# Fitting an antibody to the loops of a YbhB/YbcL family protein

A surface made mostly of loops poses an awkward chemical problem. Exposed backbone and charged side chains lie beside small hydrophobic patches, and a binder must cover the patches without stranding polar groups away from water. Here that surface belonged to a YbhB/YbcL family Raf kinase inhibitor-like protein from Microbacteriaceae, and the binder was an antibody Fv.

Target sequence: MPNDPYEKLAPVPKLAVRAPFTNGDTLPDANVAPSHGGQGRSPALEWDAVDGAAAYLVTCYDPDAPTMSGFWHWVVYNIPGGVTSLPEGAGTGDEVDLPEGAKAGFNETLGREYRGAAPPAGHGPHRYFFTVSALDATLDIPDNLTGARVNFMAREHVIARGHVHAVFENTGA

Starting Fv: VH: EVQLQESGPSLVKPSQTLSLTCSVTGDSKKKKAWSWIRKFPGNKLEYMGYIISKGTAFYHPSLKSRISITRDTSKNQHYLQLSSVTTEDTATYYCANVRLVYWGEGTLVTVSA VL: DIVLTQSPATLSVTPGDSVSLSCRASQSIMRLLHWYQQKSHESPRLLIKYATQLESGIPSRFSGSGSGTDFTLSINSVETEDFGMYFCQQKFSFPFTFGGGTKLEIK

A model of the two together, with the target as the first chain:
Amino acid sequence: MPNDPYEKLAPVPKLAVRAPFTNGDTLPDANVAPSHGGQGRSPALEWDAVDGAAAYLVTCYDPDAPTMSGFWHWVVYNIPGGVTSLPEGAGTGDEVDLPEGAKAGFNETLGREYRGAAPPAGHGPHRYFFTVSALDATLDIPDNLTGARVNFMAREHVIARGHVHAVFENTGA
Amino acid sequence: EVQLQESGPSLVKPSQTLSLTCSVTGDSKKKKAWSWIRKFPGNKLEYMGYIISKGTAFYHPSLKSRISITRDTSKNQHYLQLSSVTTEDTATYYCANVRLVYWGEGTLVTVSA
Amino acid sequence: DIVLTQSPATLSVTPGDSVSLSCRASQSIMRLLHWYQQKSHESPRLLIKYATQLESGIPSRFSGSGSGTDFTLSINSVETEDFGMYFCQQKFSFPFTFGGGTKLEIK
């Protein structure tokens, strides 16, 4: 059974998350790294507003990466509670290109941009989970945290969560 | 406050390369991601492309073979080059941030023999 | 490429009238539509982001609605400074295309 990144999280109500793909689809070339034939842009995302949300946390996480702890491709927190979408390409690496008040945490390469999918050849498909967590407060945390640490700091504030995932495989050819 | 200003020649001959500079002042955040947009006669807007913080640039597919967007962060400048121009490239050229909140004043470039 | 069709092409009105401008997308773009105003001899100005959110500093007589494929910009009680061009733009999928524009002019 593949690792379920949500299995051990405290249960919360689900929120609907939408992208240009649905669960199990091949990740579009737009969102795949240039080294693997893509363009490396973050996907457009939209989600349902959650009553009581002061903020949202949006992440892209690959649990199948060969690091013993996955690979965080994108970490955006403190998206204001009135904002329920991000455009394609929002993950430029400049925080000012995110909604006002939002912050970027570090991805697994210690940058703040969206990192496109780039799985090793011969691994089979990797799963890329785009998760939206509704928070009852903005996070007052250091600005240098990675995805696991941001989620840990947020865990007591999550009032709803949802996701959509896509898959991508490097066949090596 | 952030201000952008386009500069470059106002007249370019067909088959030459159009080269424009965008100079940025008042940007205490030292932004690295920037866009180029043009407006044709007849009020048609085209998003030509943008460059992101790590230096990757994205180009409109119709321009991909002839366009280059680059920057020099030490000068707070970014650049547009468009090769092999024709009269159909006559337009007002704007630089802007990626969110299209801050726009330059625009510069009219006429391509004619 | 995603095509945005704006209608009408020209809208002639008297100051004080209330108007609606249409933008229709060739496929669903969710709520990822922005509206811009461009007056003569000026650069474009962002009015509405994400279909419905008013940009800071924009008068409250402007509003936006819609999702999916059909979007509307509304101006309640047009003022003389509102005459000019209005463009929609999608940010759902690159290239980030603009509509053809609606000219709002004095009758």

All structures and binding outcomes described here were computed rather than measured. Numbering is sequential along each chain, not by an antibody scheme. Binder residues carry VH or VL, and unprefixed residues are the target's.

## Step 1: VL p.Lys91Arg

With VL p.Lys91Arg, predicted binding dropped sharply from that of the starting design, which stayed the running best. This CDR-L3 lysine had rested against Pro87, its backbone hydrogen-bonded to that of Glu88. Arginine gave no reliable pose, suggesting that positive charge alone was not enough.

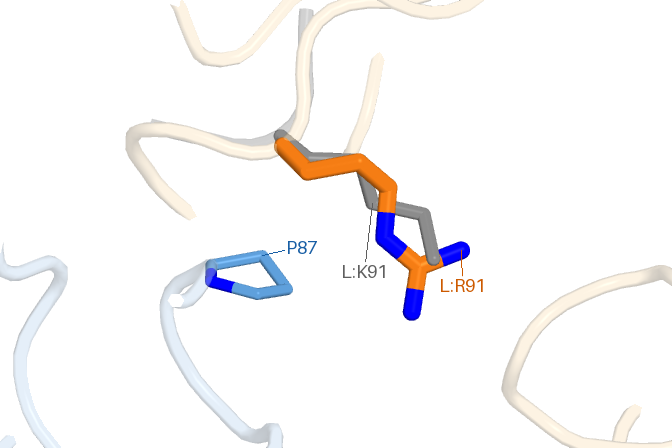
VL p.Lys91Arg, with the old side chain in gray, the new one in orange and target Pro87 in blue. Here and below, any dashes link polar atoms that lie close in one sampled model; a bond that most other predictions lack is treated as absent in the text.

## Step 2: VL p.Met30Phe

The VL p.Met30Phe variant gained predicted affinity and became the running best. In CDR-L1, methionine had lain across Arg18, Ala44, Leu45 and Glu46. Phenylalanine kept these neighbors and added Ala19. Its flat, rigid ring probably covered the patch better, outweighing packing lost elsewhere against Pro87, Val96 and Asp97.

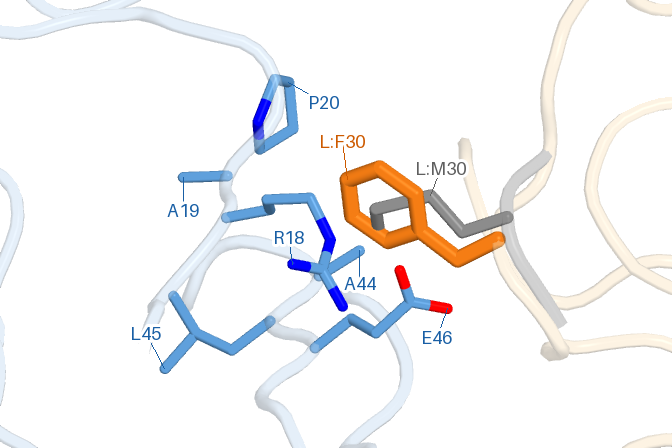
VL p.Met30Phe beside target Arg18, Ala19, Ala44 and Glu46.

## Step 3: VL p.Phe30Trp

VL p.Phe30Trp reduced modelled target engagement relative to the running best. The indole covered the same residues and added a hydrogen bond to Glu46, but VL Arg31 lost its backbone hydrogen bond to that glutamate and VL Phe92 left Ala44. The larger ring may have crowded its neighbors.

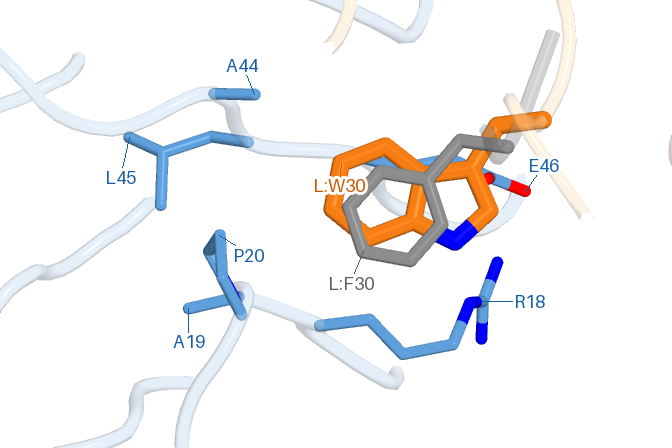
VL p.Phe30Trp with target Arg18, Ala44 and Glu46.

## Step 4: VL p.Phe30Leu

With VL p.Phe30Leu, computed binding deteriorated versus the running best. Leucine reached only Arg18 and Glu46, giving up Ala19, Ala44 and Leu45. Hydrophobicity without the ring's breadth was apparently insufficient, even though VH Lys54 gained a salt bridge to Glu113.

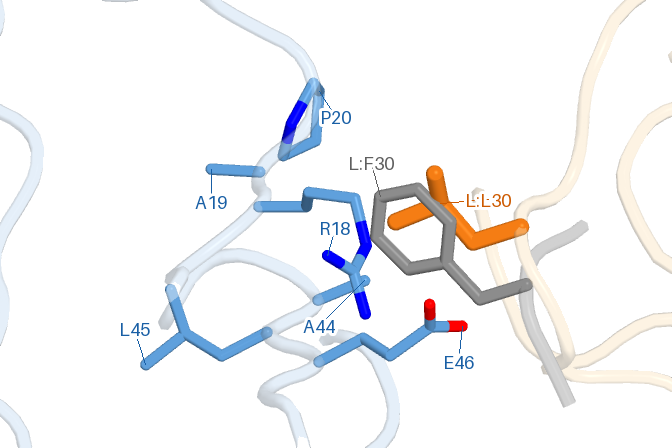
VL p.Phe30Leu near target Arg18, Ala19, Ala44, Leu45 and Glu46.

## Step 5: VL p.Ser93Ile

VL p.Ser93Ile was predicted to destabilize the complex. The CDR-L3 serine had only grazed Glu88, and isoleucine merely brushed Glu88 and Pro20. Meanwhile VL Phe30 came away from Ala44 and Leu45, which plausibly cost more than a new salt bridge between VH Arg99 and Asp97 returned.

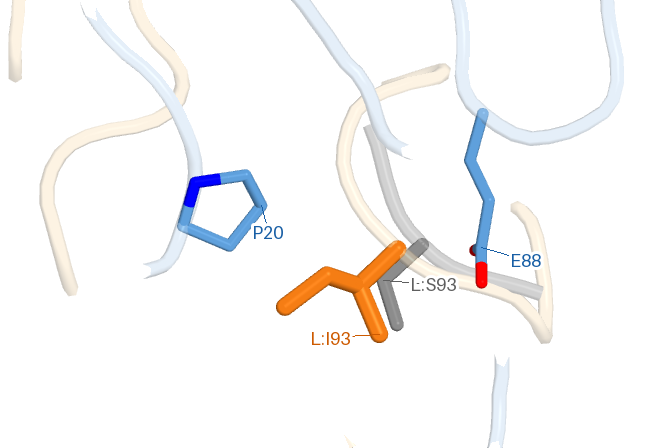
VL p.Ser93Ile beside target Pro20 and Glu88.

## Step 6: VL p.Phe94Ile

When VL p.Phe94Ile was tried, modelled binding fell steeply. This CDR-L3 phenylalanine had leaned on Arg41 while its backbone hydrogen-bonded to Glu88. The variant could not be placed with confidence, perhaps because a branched aliphatic group cannot offer arginine an aromatic face.

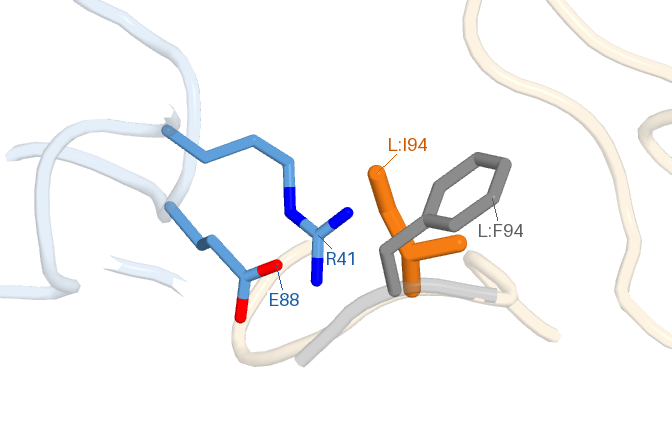
VL p.Phe94Ile with target Arg41 and Glu88.

## Step 7: VL p.Ser93Tyr

The VL p.Ser93Tyr variant lost predicted affinity. Tyrosine settled against Glu88, which serine had scarcely reached, and the other contacts were unchanged. The contacts therefore did not explain the loss.

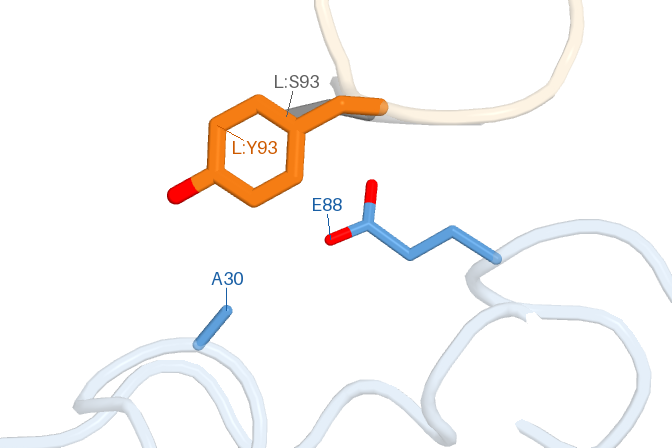
VL p.Ser93Tyr near target Ala30 and Glu88.

## Step 8: VL p.Phe30Lys

VL p.Phe30Lys greatly reduced computed engagement relative to the running best, leaving no trustworthy pose. Lysine could in principle have paired with Glu46, but losing the ring and bringing a positive charge toward Arg18 and the nonpolar patch probably mattered more.

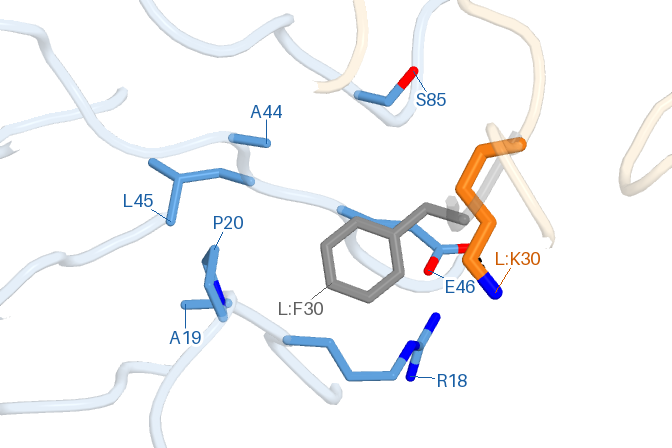
VL p.Phe30Lys beside target Arg18, Ala44, Leu45 and Glu46.

## Step 9: VL p.Ser93Leu

With VL p.Ser93Leu, predicted binding worsened versus the running best. Like isoleucine, leucine only skimmed Pro20 and Glu88, and VL Phe30 again lost Ala44 and Leu45. Together with tyrosine, these results suggested that extra bulk brought no benefit here.

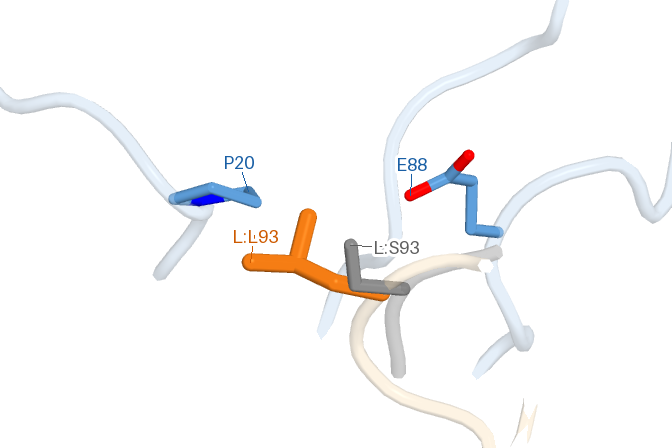
VL p.Ser93Leu with target Pro20 and Glu88.

## Step 10: VH p.Val98Arg

VH p.Val98Arg destabilized the modelled complex. The CDR-H3 valine had hardly met Asp97, whereas arginine formed a salt bridge with it and hydrogen-bonded to the backbone of Glu88 and Gly89. VH Ser53, however, lost its hydrogen bond to Asp94. The new bonds may not have repaid the cost of stripping water from a charge.

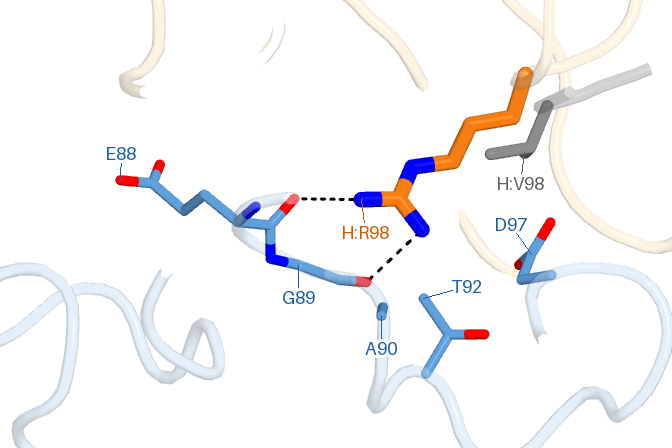
VH p.Val98Arg near target Glu88, Gly89 and Asp97.

## Step 11: VL p.Gln53Asn

When VL p.Gln53Asn was tried, predicted binding rose, and the mutation joined VL Phe30 in the running best. Both amides hydrogen-bonded from CDR-L2 to the backbone of Gly82, but with asparagine VL Tyr50 also reached Val83. The shorter side chain may have let the loop sit closer.

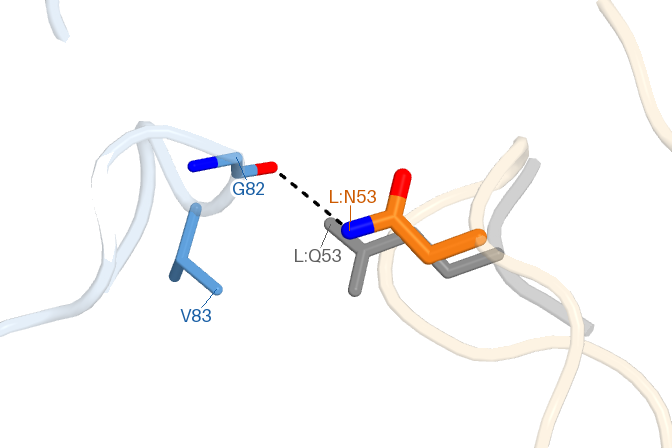
VL p.Gln53Asn beside target Gly82 and Val83.

## Step 12: VL p.Phe30Met

The VL p.Phe30Met variant, a reversion, lost a great deal of predicted affinity against the new running best. Methionine kept the ring's contacts except Ala19. This mirrored step 2, although so small a difference hardly explained the size of the drop.

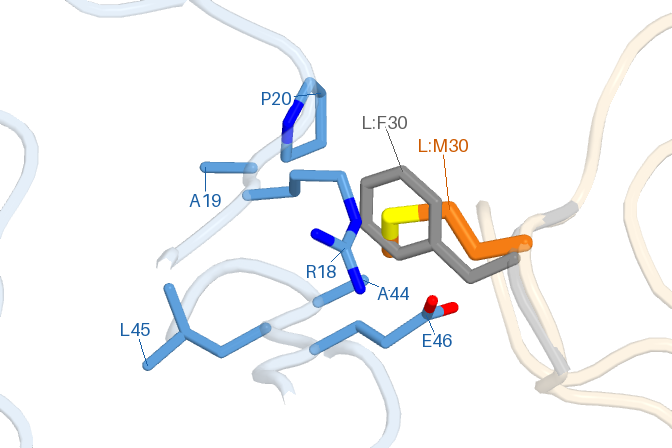
VL p.Phe30Met with target Arg18, Ala19, Ala44 and Glu46.

## Step 13: VL p.Lys91Gly

VL p.Lys91Gly severely reduced modelled engagement and gave no dependable pose. In the running best, the lysine made a salt bridge to Asp97 alongside its Pro87 and Glu88 contacts. Glycine removed the side chain and may have loosened the loop. Since arginine also fared badly, lysine's particular shape seemed important.

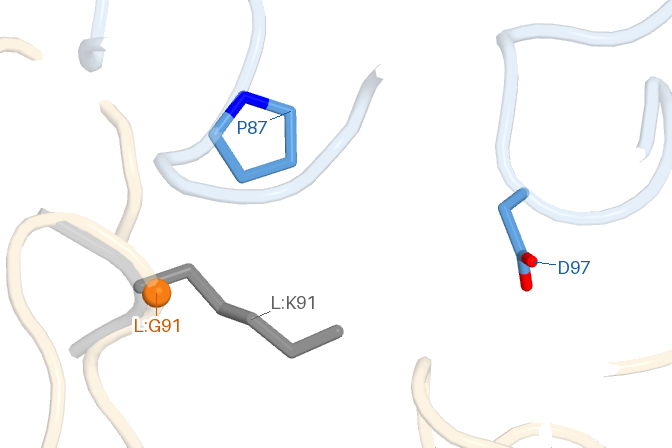
VL p.Lys91Gly near target Pro87 and Asp97.

## Step 14: VH p.Val98Lys

With VH p.Val98Lys, computed binding deteriorated versus the running best. Valine by now lay against Asp97, and lysine added a salt bridge there and a hydrogen bond to the Gly89 backbone. However, VH Arg99 lost its bond to the Leu98 backbone and VL Phe96 left Glu88. As with arginine, a long cation seemed to gain contacts at the expense of others.

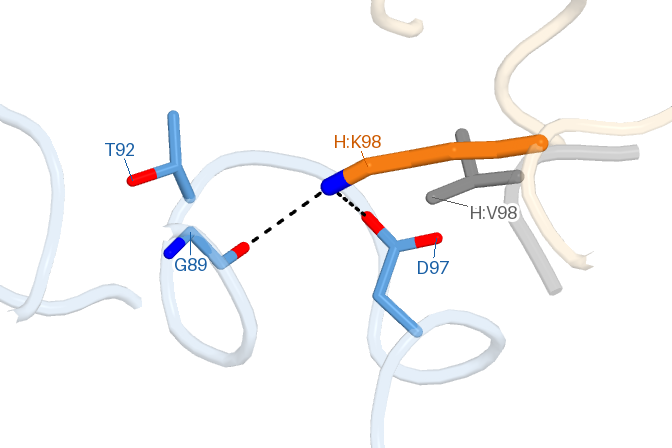
VH p.Val98Lys beside target Gly89, Thr92 and Asp97.

## Step 15: VL p.Phe30Tyr

The predicted outcome of VL p.Phe30Tyr was a less stable complex. Tyrosine kept the ring's packing and hydrogen-bonded to the Ala19 backbone, but VL Arg31 lost its salt bridge to Glu46, VL Tyr50 traded Ser85 for Pro99, and VL Phe96 left Glu88. Accommodating the hydroxyl may have shifted VL.

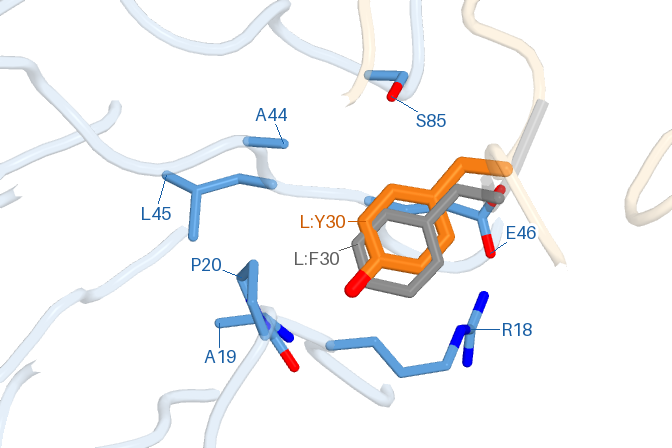
VL p.Phe30Tyr with target Ala19, Glu46 and Ser85.

## Step 16: VH p.Lys32Tyr

With VH p.Lys32Tyr, modelled binding rose, and the mutation was kept. The CDR-H1 lysine had lain against Asp94. Tyrosine instead met Val96, which VH Lys30 now also touched. Covering this hydrophobic side chain probably outweighed the lost hydrogen bond between VH Arg99 and the Leu98 backbone.

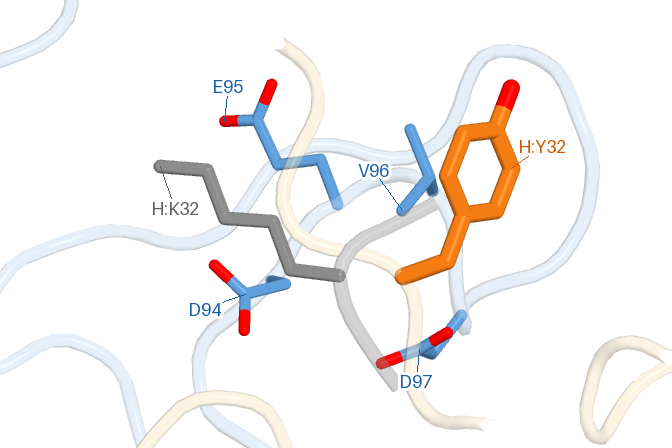
VH p.Lys32Tyr near target Asp94, Glu95, Val96 and Asp97.

## The design carrying VL p.Met30Phe/p.Gln53Asn and VH p.Lys32Tyr

The best design overall combined these three mutations. It had a confidently modelled interface and was predicted to bind far better than the start.

Final Fv: VH: EVQLQESGPSLVKPSQTLSLTCSVTGDSKKKYAWSWIRKFPGNKLEYMGYIISKGTAFYHPSLKSRISITRDTSKNQHYLQLSSVTTEDTATYYCANVRLVYWGEGTLVTVSA VL: DIVLTQSPATLSVTPGDSVSLSCRASQSIFRLLHWYQQKSHESPRLLIKYATNLESGIPSRFSGSGSGTDFTLSINSVETEDFGMYFCQQKFSFPFTFGGGTKLEIK

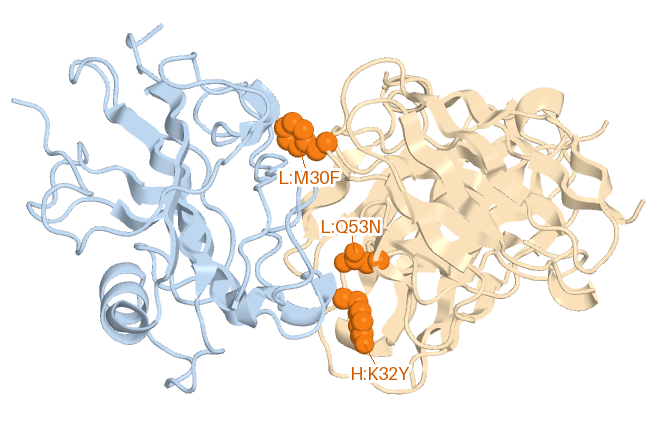
The whole final complex, with the target in pale blue, the binder in pale orange and the side chains that differ from the start as orange spheres.

## What this target wants from a binder

The predictions favored aromatic rings over the small hydrophobic patches: phenylalanine at VL 30, spanning Ala19, Ala44 and Leu45, and tyrosine at VH 32, against Val96. They preferred the shorter amide at VL 53 for the Gly82 backbone, and depended strongly on lysine at VL 91 and phenylalanine at VL 94, whose backbones held Glu88. VL Arg31 paired with Glu46, and VL Leu32 and VL Phe92 covered Pro87 and Pro20, though these binder positions were never varied.

The predictions disfavored bulky replacements for VL Ser93, long cations in place of VH Val98, and larger, more polar or nonaromatic side chains at VL 30. A new hydrogen bond or salt bridge was a poor guide by itself, because it repeatedly came with the loss of contacts elsewhere.